The starting design was an antibody Fv directed against a 3D domain-containing protein from Listeria.

Target sequence: MQVNTEKINKTRDIKKSENSAENDWQTGEFTAYYPANNALQGGTVTAKGDNLCDSLYYHGYQIVAAPPEIPFDTILEIEVDGQVIKAIVRDRGGAIKGNKFDIAMSNKANAYEFGRKNGRWRIVE

Starting design: VH: QVQLQQSGTELMRPGASVKISCKAFGYTFTRRSINWMKQRPGQGLDWIGYIITKYGVATNNRKFKGKATLTVDRSSSTAYMELSSLTSEDSAVYYCARLKPLSRYFDYWGQGTLVTVSA VL: DIVLTQSPTYLAVSLGQRATISCRASESVSEGDYHFMHWYQQKPGQPPKLLIYRASNLESGIPARFSGSGSRTDFTLTINPVETDDVATYYCQQGYTNPLTFGSGTKLEIK

Folding the sequences together gives this model.
């Protein structure tokens, strides 16, 4: 399934949203991934070199993959299913563009249970 | 109208600790992190770290691990940096600054606080 | 850590001429067209003042004689024409990843 990221992002780009409005909630689509398949021991290394088999967290924030216009080490709040996740951008993905994010999870079962969900996100830092 | 006002010059002895304040005006304090920079005389700028004012959670550059402790008082819109176990290497001007989200540049800076550690 | 190397360290330029300052990053600070490189001016006894953000965007209130360009690892600040008020030290800063880092600085003088 292809998400039209231009439609989701048309009201703003990073240059035009560099005022206080960039802290406001925005809608987004969230998937999950897990460390597997690309390592004999199930380990996956993020774009910034984090080993997800060691931890899903960086400095206490849950690791996510984010679109390229959001720089690495950005702190986000992600709200899905009435839960708020404090997240940090440490990763990228070819399909992770627009308002689509991929949340690091411990294993295949947790990632599949999460599935694909709509929610909200905002920049904290 | 946005302003960051830092506490005044500190004259310190080696081994002491000093706490520098940075009071924010003209914006919602919890919507922006406060970052701290060190500048030794005639030299460039080192990023010490930042504190997420909403959470009260800090992250330091590893160069300053164990040296700088960052805190906030949300009720007074004030950020603090405490420098411990002072040596002459800590003599510098220290700045607080507000980070612009997404682009991650510093749009407003405090006036700076000179810390002098004399033998 | 991303190291930002500025050149030259010292720059002497005649009034009315062009000054060009380079900042080279040890790793790319760009994602496609998004450049996380910024420029500041600092005069003695003052905090740095933002001039250019995201490589080429002029900050509000900064004279149009300041401009920026570049991508990935190579960035340039241009001052044209140079005026006496431009005597200062200039720093680049990357916002791409932690730790946030500043360039070594370029001191501009009028010759």
């Amino acid at each position: 399934m292809q998400v039209n990221t231009e439609k989701i992002n048309k009201t703003r780009d990073i240059k035009k949203s560099e005022n206080s409005a960039e802290n406001d909630w925005q809608t987004g689509e969230f998937t999950a991934y897990y460390p597997a398949n690309n390592a004999l021991q199930g380990g996956t290394v993020t774009a910034k070199g984090d080993n997800l088999c060691d931890s899903l967290y960086y400095h206490g924030y849950q690791i996510v993959a984010a679109p390229p216009e959001i720089p690495f080490d950005t702190i986000l709040e992600i709200e899905v299913d009435g839960q708020v996740i404090k997240a940090i951008v440490r990763d990228r993905g070819g399909a992770i563009k627009g308002n689509k994010f991929d949340i690091a999870m411990s294993n295949k079962a947790n990632a599949y249970e999460f599935g694909r969900k709509n929610g909200r996100w905002r920049i904290v830092e | 109208q946005v302003q960051l006002q830092q506490s005044g010059t500190e004259l310190m002895r080696p081994g002491a600790s000093v706490k520098i304040s940075c009071k924010a005006f003209g914006y919602t304090f919890t919507r922006r992190s406060i970052n701290w920079m060190k500048q030794r005389p005639g030299q460039g700028l080192d990023w010490i770290g930042y504190i997420i004012t909403k959470y009260g959670v800090a992250t330091n550059n590893r160069k300053f691990k164990g040296k700088a402790t960052l805190t906030v008082d949300r009720s007074s819109s004030t950020a603090y940096m405490e420098l411990s176990s002072l040596t002459s290497e800590d003599s510098a001007v220290y700045y607080c600054a507000r980070l612009k989200p997404l682009s991650r540049y510093f749009d407003y800076w405090g006036q700076g606080t000179l810390v002098t550690v004399s033998a | 850590d991303i190291v930002l190397t500025q050149s030259p360290t010292y720059l002497a330029v005649s009034l009315g001429q062009r000054a060009t300052i380079s900042c080279r990053a040890s790793e790319s600070v760009s994602e496609g067209d998004y450049h996380f490189m910024h420029w500041y001016q600092q005069k003695p006894g003052q905090p740095p003042k933002l001039l250019i953000y995201r490589a080429s965007n002029l900050e509000s209130g900064i004279p149009a004689r300041f401009s920026g360009s570049g991508s990935r690892t190579d960035f340039t600040l241009t001052i044209n024409p140079v005026e006496t008020d431009d005597v200062a030290t200039y720093y680049c800063q990357q916002g791409y990843t932690n730790p946030l880092t500043f360039g070594s600085g370029t001191k501009l003088e009028i010759k």

Every structure and binding change described here was predicted by computation, and none was observed experimentally. Numbering runs sequentially along each chain. Antibody residues are labelled heavy or light, and all others belong to the target.

The heavy chain faced a largely acidic surface. Heavy Arg31, Lys54 and Lys100 formed salt bridges with target Asp24, Glu77 and Glu22, respectively, while heavy Tyr50, Ile52 and Leu99 surrounded the target's terminal Glu125. The light chain lay along the target from Pro68 to Asp73, and light Glu31 paired with target Arg92.

## Trial 1

Heavy Y55R and Y105R were combined with light N57H and Y96F. Heavy Tyr55, in CDR-H2, had rested against Tyr61, Lys86 and Val124 and hydrogen-bonded to Glu77. Light Tyr96 had held Phe72 through packing and a backbone hydrogen bond. The other two positions had no steady contact.

The variant scored far below the starting design, which remained the incumbent. It could not be placed reliably on the target. Losing the heavy Tyr55 ring was a plausible cause, though not an isolated one.

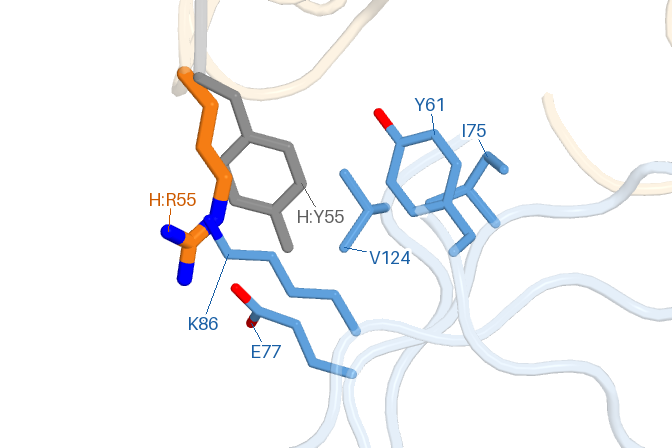
Heavy Y55R overlaid on the earlier pose near target Tyr61, Glu77 and Lys86, with the old side chain gray, the new one orange and target residues blue. Only one of the repeated predictions is pictured each time, with dashes for its possible hydrogen bonds; only those that persist from model to model count as bonds in the text.

## Trial 2

Heavy Y55N replaced the same ring with a small amide. Light T97V, in CDR-L3, altered a threonine that had hydrogen-bonded to Lys48 and Asp73.

The pair was predicted to be severely damaging, and no dependable pose emerged. Asparagine offers less packing surface than tyrosine, and valine lacks threonine's hydroxyl, so either loss could have mattered.

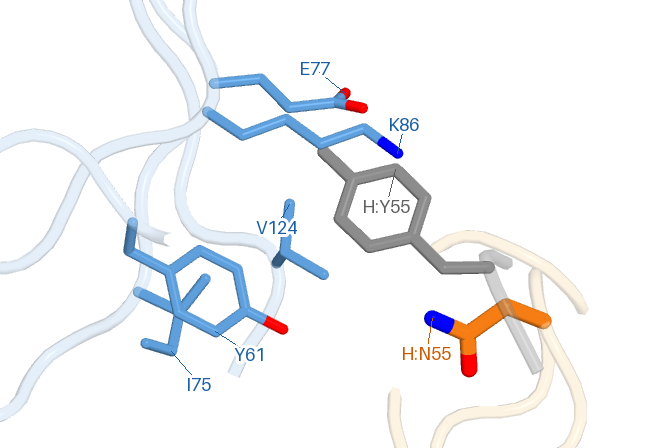
Heavy Y55N beside target Tyr61, Glu77, Lys86 and Val124.

## Trial 3

Heavy V57M lengthened a CDR-H2 side chain that had only grazed Tyr61.

The substitution was predicted to be harmless but brought no gain, and it was not kept. Methionine settled against Tyr61, a contact that apparently added little by itself.

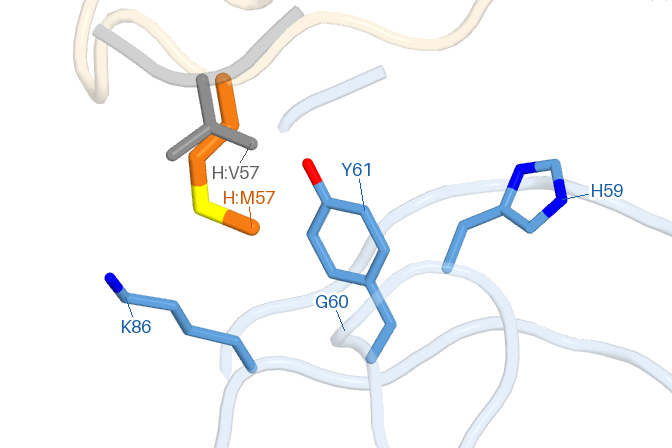
Heavy V57M near target His59, Gly60, Tyr61 and Lys86.

## Trial 4

Heavy Y105H changed a CDR-H3 residue with no lasting target contact. Light N98G removed a side chain that had leaned on Asp73, where its backbone also made a hydrogen bond.

This variant underperformed badly in silico, and its placement was uncertain. Glycine may have loosened CDR-L3, or heavy Tyr105 may have supported the antibody's own loops.

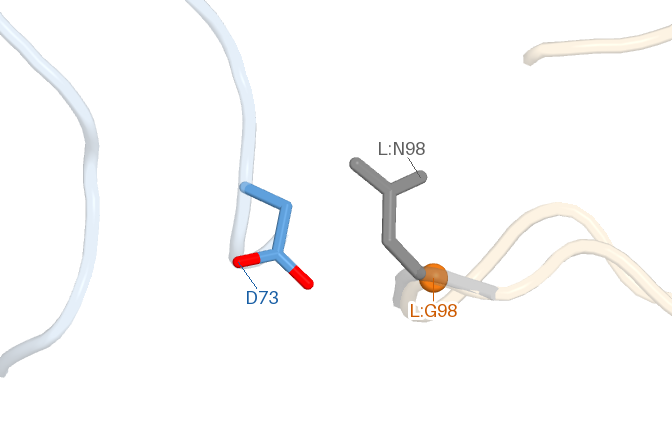
Light N98G beside target Asp73.

## Trial 5

Heavy L102G removed a CDR-H3 side chain that had touched Glu22, Ile70 and Ile123. Light F36W enlarged a CDR-L1 ring that had lain on Pro71.

Together they were predicted to boost binding, and the variant became the incumbent. The tryptophan spread across Glu69, Ile70 and Pro71, while the glycine merely brushed Pro71 and Ile123. The larger ring probably covered this loop better, perhaps using room the leucine had vacated, but neither substitution was tested alone.

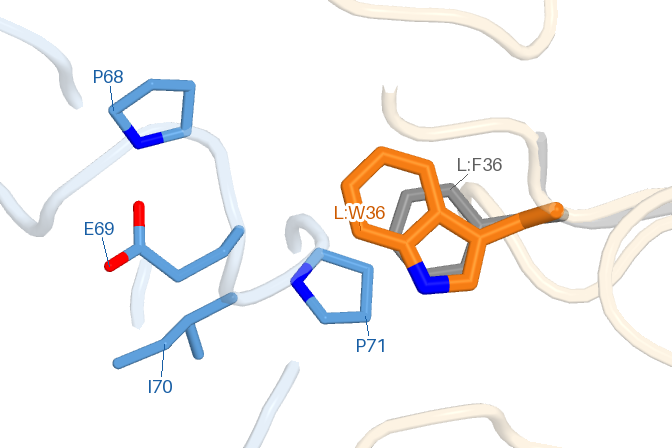
Light F36W against target Pro68, Glu69, Ile70 and Pro71.

## Trial 6

Light G95V added a branched side chain to a CDR-L3 position that had just reached Pro71.

Predicted binding diminished sharply, and the variant had no reliable pose. Glycine fits tight spaces and adopts backbone angles that valine resists, so the substitution may have distorted the loop facing Phe72 and Asp73.

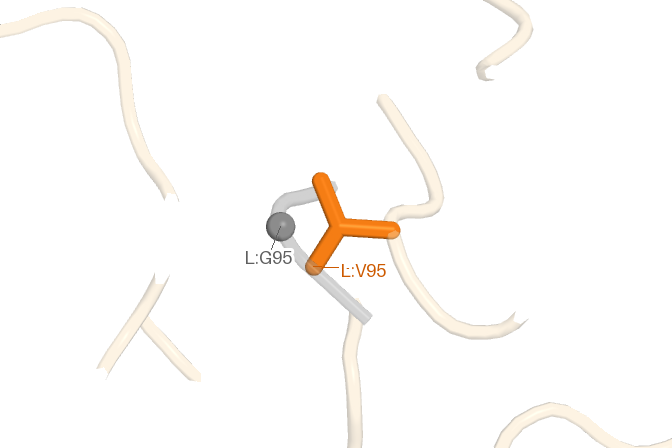
Light G95V, with no target residue near enough to be drawn.

## Trial 7

Light Y96W enlarged the CDR-L3 residue that had packed against Phe72 and bonded to it backbone to backbone.

The variant scored below the incumbent. Tryptophan still touched Phe72, but the backbone bond disappeared and the pose shifted. Despite some new contacts elsewhere, light Trp36 left Ile70 and heavy Arg32 lost a salt bridge to Glu22. The larger ring probably could not fit without moving its neighbours.

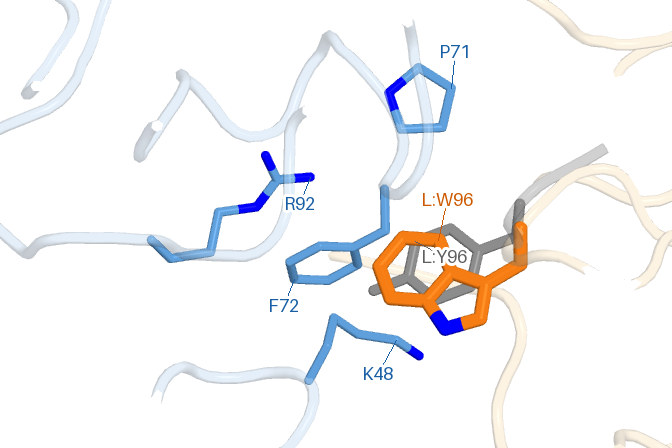
Light Y96W among target Lys48, Pro71, Phe72 and Arg92.

## Trial 8

Heavy T28A, R31Q, V57M and L99F were made together. In the incumbent, heavy Thr28 had no steady partner, heavy Arg31 touched Asn23, heavy Val57 grazed Tyr61 and heavy Leu99 lay against Glu125.

The set was predicted to be tolerated, without advantage, and the incumbent stayed. Methionine reached Gly60 and Tyr61, phenylalanine kept the Glu125 contact, and glutamine skimmed Glu18 to Ser20. Heavy Arg104 lost its hydrogen bond to the Phe72 backbone, so gains and losses may have cancelled.

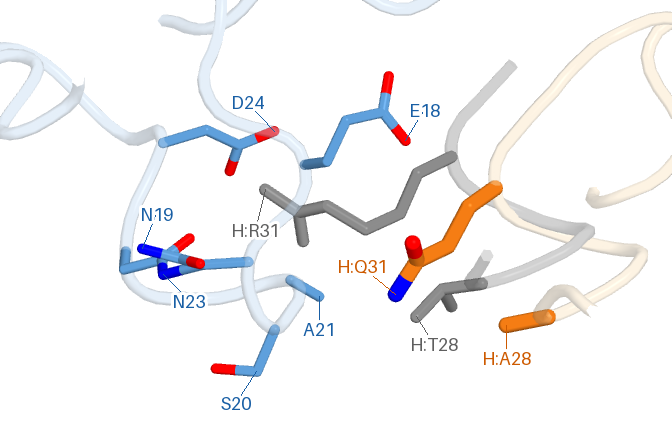
Heavy R31Q and T28A near target Glu18 to Ala21, Asn23 and Asp24.

## Trial 9

Heavy I52V and Y55R both altered CDR-H2. The isoleucine had contacted Ile75, Val124 and Glu125, and the tyrosine had engaged Glu77, Lys86 and Val124.

The combination was predicted to be very harmful and gave no trustworthy pose. Valine presumably left the hydrophobic patch less well filled, while arginine would have brought positive charge close to Lys86.

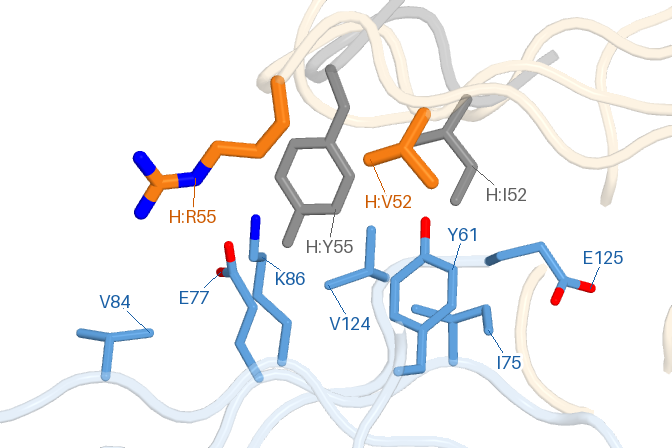
Heavy Y55R and I52V facing target Ile75, Glu77, Lys86 and Val124.

## Trial 10

Heavy Y50F and K54R accompanied light Y96E and T97I. Heavy Tyr50 had touched Glu125, and heavy Lys54 had paired with Glu77 near Arg122. The two light residues had held Lys48, Phe72 and Asp73.

The variant scored far below the incumbent, with no pose firm enough to interpret. The heavy substitutions were conservative, which cast more suspicion on the light pair: they removed a ring and a hydroxyl and placed an acid near Asp73.

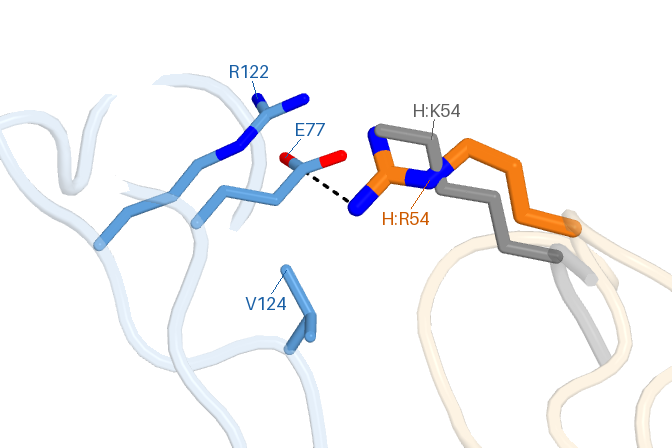
Heavy K54R near target Glu77, Arg122 and Val124.

## Trial 11

Heavy R31K and R98S were joined by light Y34D and N98T. Heavy Arg31 had touched Asn23, light Tyr34 had lain on Glu69, and light Asn98 had engaged Asp73. Heavy Arg98 had no steady target contact.

These substitutions were predicted to diminish binding. Threonine hydrogen-bonded to Asp73, but lysine only skimmed Ala21, and the new aspartate sat beside the similarly charged Glu69. That repulsion may have contributed, along with the loss of the salt bridge from heavy Arg32 to Glu22.

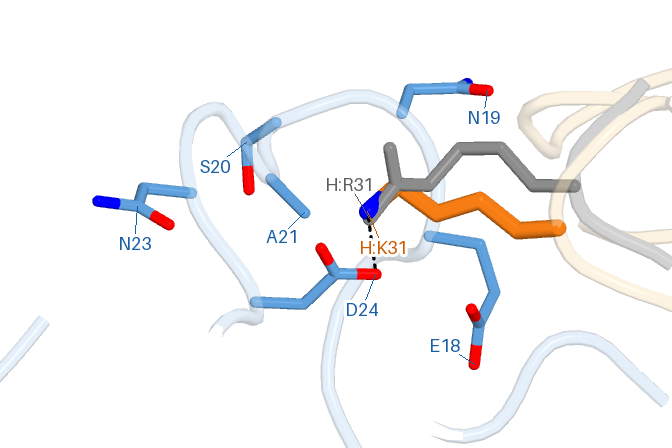
Heavy R31K near target Ala21, Asn23 and Asp24.

## Trial 12

Heavy P101K replaced a CDR-H3 proline that had rested on Glu22 and Ile123.

The variant outperformed the incumbent in silico and took its place. Lysine formed a salt bridge with Asp24, hydrogen-bonded to the Ile123 backbone and lay along Ile123 and Val124. The pose shifted, bringing light Tyr34 onto Pro68 and separating heavy Arg32 from Glu22. Lysine likely suited this site because its hydrocarbon stem could cover nonpolar residues while its charged tip reached the acid.

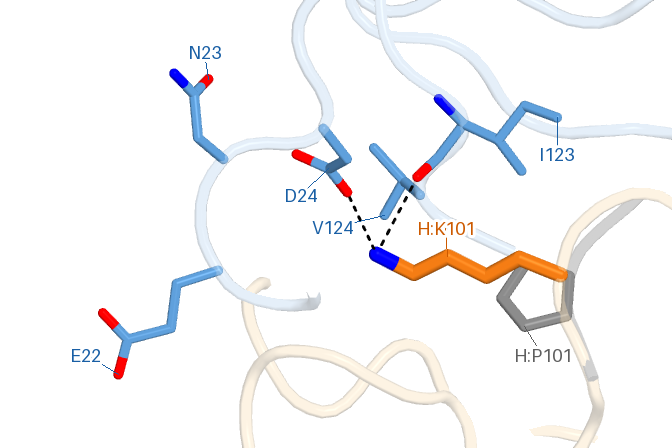
Heavy P101K among target Glu22, Asp24, Ile123 and Val124.

## Trial 13

Heavy Y55A removed the ring that had contacted Tyr61, Glu77, Lys86 and Val124. Light T97V removed the hydroxyl beside Lys48 and Asp73.

The predicted damage was large, and the antibody found no convincing position. As in trial 2, the likely cause was lost packing and hydrogen bonding, with the share of each site unresolved.

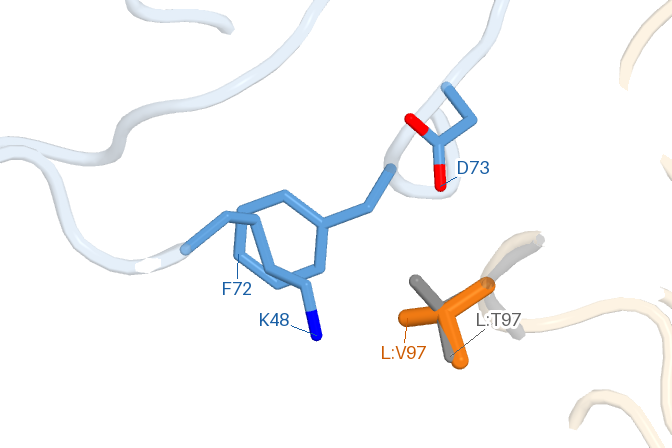
Light T97V overlaid on the earlier pose beside target Lys48, Phe72 and Asp73.

## Trial 14

Heavy R31H, S33G and Y50W were combined with light Y96I. Heavy Arg31 had by now bonded to the Ala21 backbone and touched Glu22. Heavy Ser33 and heavy Tyr50 had bordered Glu125, and light Tyr96 had held Phe72.

The set was predicted to be harmful. Glycine gained a backbone hydrogen bond to Glu125 and tryptophan reached Ile75, but histidine and isoleucine made only glancing contacts. The losses at Ala21 and Phe72 seemingly outweighed the gains.

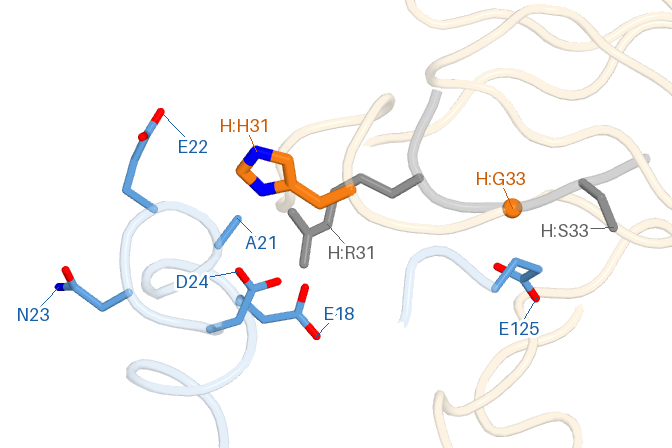
Heavy R31H and S33G near target Ala21, Glu22, Asp24 and Glu125.

## Trial 15

Light Y34P replaced a ring that had covered Pro68 and Glu69, and light T97I replaced the hydrogen-bonding partner of Lys48 and Asp73.

The variant underperformed in silico. Proline retained only Glu69, while isoleucine pressed against Lys48 and Phe72 without the former hydrogen bonds. Nonpolar contact was probably a poor exchange beside charged residues, although the proline could also have been responsible.

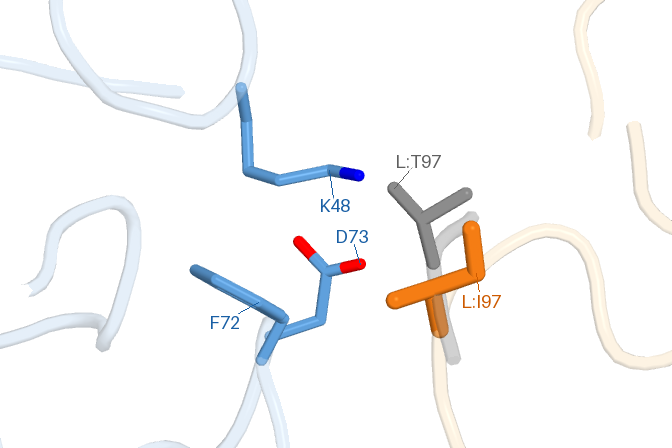
Light T97I beside target Lys48, Phe72 and Asp73.

## Trial 16

Heavy T28I, S33I, I52M and V57M altered CDR-H1 and CDR-H2. Heavy Ile52 had lain against Val124 and Glu125, heavy Ser33 had brushed Glu125, and heavy Val57 had grazed Tyr61. Heavy Thr28 had no steady contact.

The combination was predicted to be advantageous and became the incumbent. In a shifted pose, heavy Ile33 covered Ile75, Val124 and Glu125, and heavy Met52 reached Tyr61, Ile75, Glu77, Lys86 and Val124. Heavy Met57 lay on Gly60, Tyr61 and Lys86, while heavy Ile28 scarcely met Ser20. Fuller hydrophobic packing across the target's strands was the likely reason. No single substitution could be credited, and heavy V57M alone had earlier been neutral.

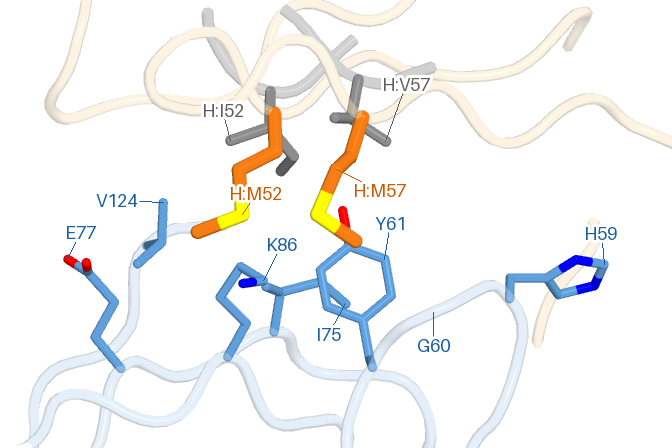
Heavy I52M and V57M facing target Tyr61, Ile75, Glu77, Lys86 and Val124.

## The final design and the target's preferences

The trial 16 variant was the best overall and scored far above the start, with a confidently predicted interface. It carried heavy T28I, S33I, I52M, V57M, P101K and L102G, together with light F36W.

Final design: VH: QVQLQQSGTELMRPGASVKISCKAFGYIFTRRIINWMKQRPGQGLDWIGYIMTKYGMATNNRKFKGKATLTVDRSSSTAYMELSSLTSEDSAVYYCARLKKGSRYFDYWGQGTLVTVSA VL: DIVLTQSPTYLAVSLGQRATISCRASESVSEGDYHWMHWYQQKPGQPPKLLIYRASNLESGIPARFSGSGSRTDFTLTINPVETDDVATYYCQQGYTNPLTFGSGTKLEIK

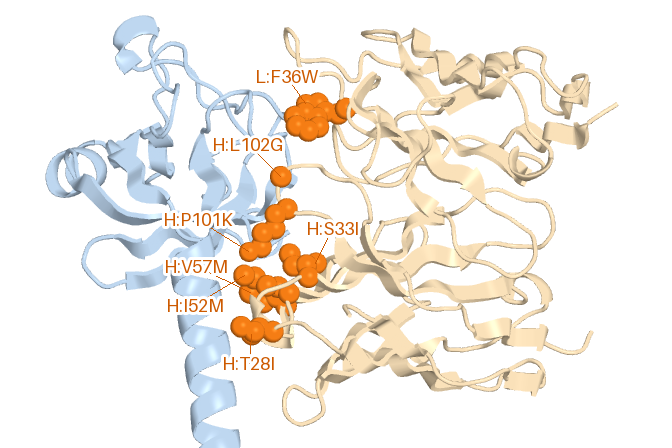
The final complex, with the target pale blue, the antibody pale orange and side chains that differ from the start as orange spheres.

On the heavy chain, the predictions favored hydrophobic side chains at positions 33, 52 and 57, taken as a group, over the target patch around Tyr61, Ile75 and Val124. They also favored positive charges facing the target's acids. Heavy Lys101, paired with Asp24, was the only gain traced to a single substitution, while heavy Lys54 met Glu77 and heavy Arg104 met Glu125. Tyrosine appeared best kept at heavy 55, since every variant lacking it lost a reliable pose, although each carried other substitutions.

On the light chain, the predictions favored aromatic cover for the target loop from Pro68 to Phe72. This came from light Tyr34, light Tyr96 and light Trp36, the last introduced alongside heavy Gly102. Polar light Thr97 and light Asn98 supplied the hydrogen bonds around Asp73.

The clearest changes to avoid were valine at light 95 and tryptophan at light 96, each predicted to be damaging alone. Combined substitutions also argued, less directly, against nonpolar residues at light 97 and against acids near target Glu69 or Asp73. No variant that altered CDR-L3 matched its incumbent, so the predictions favored leaving that loop intact and building up the contacts elsewhere.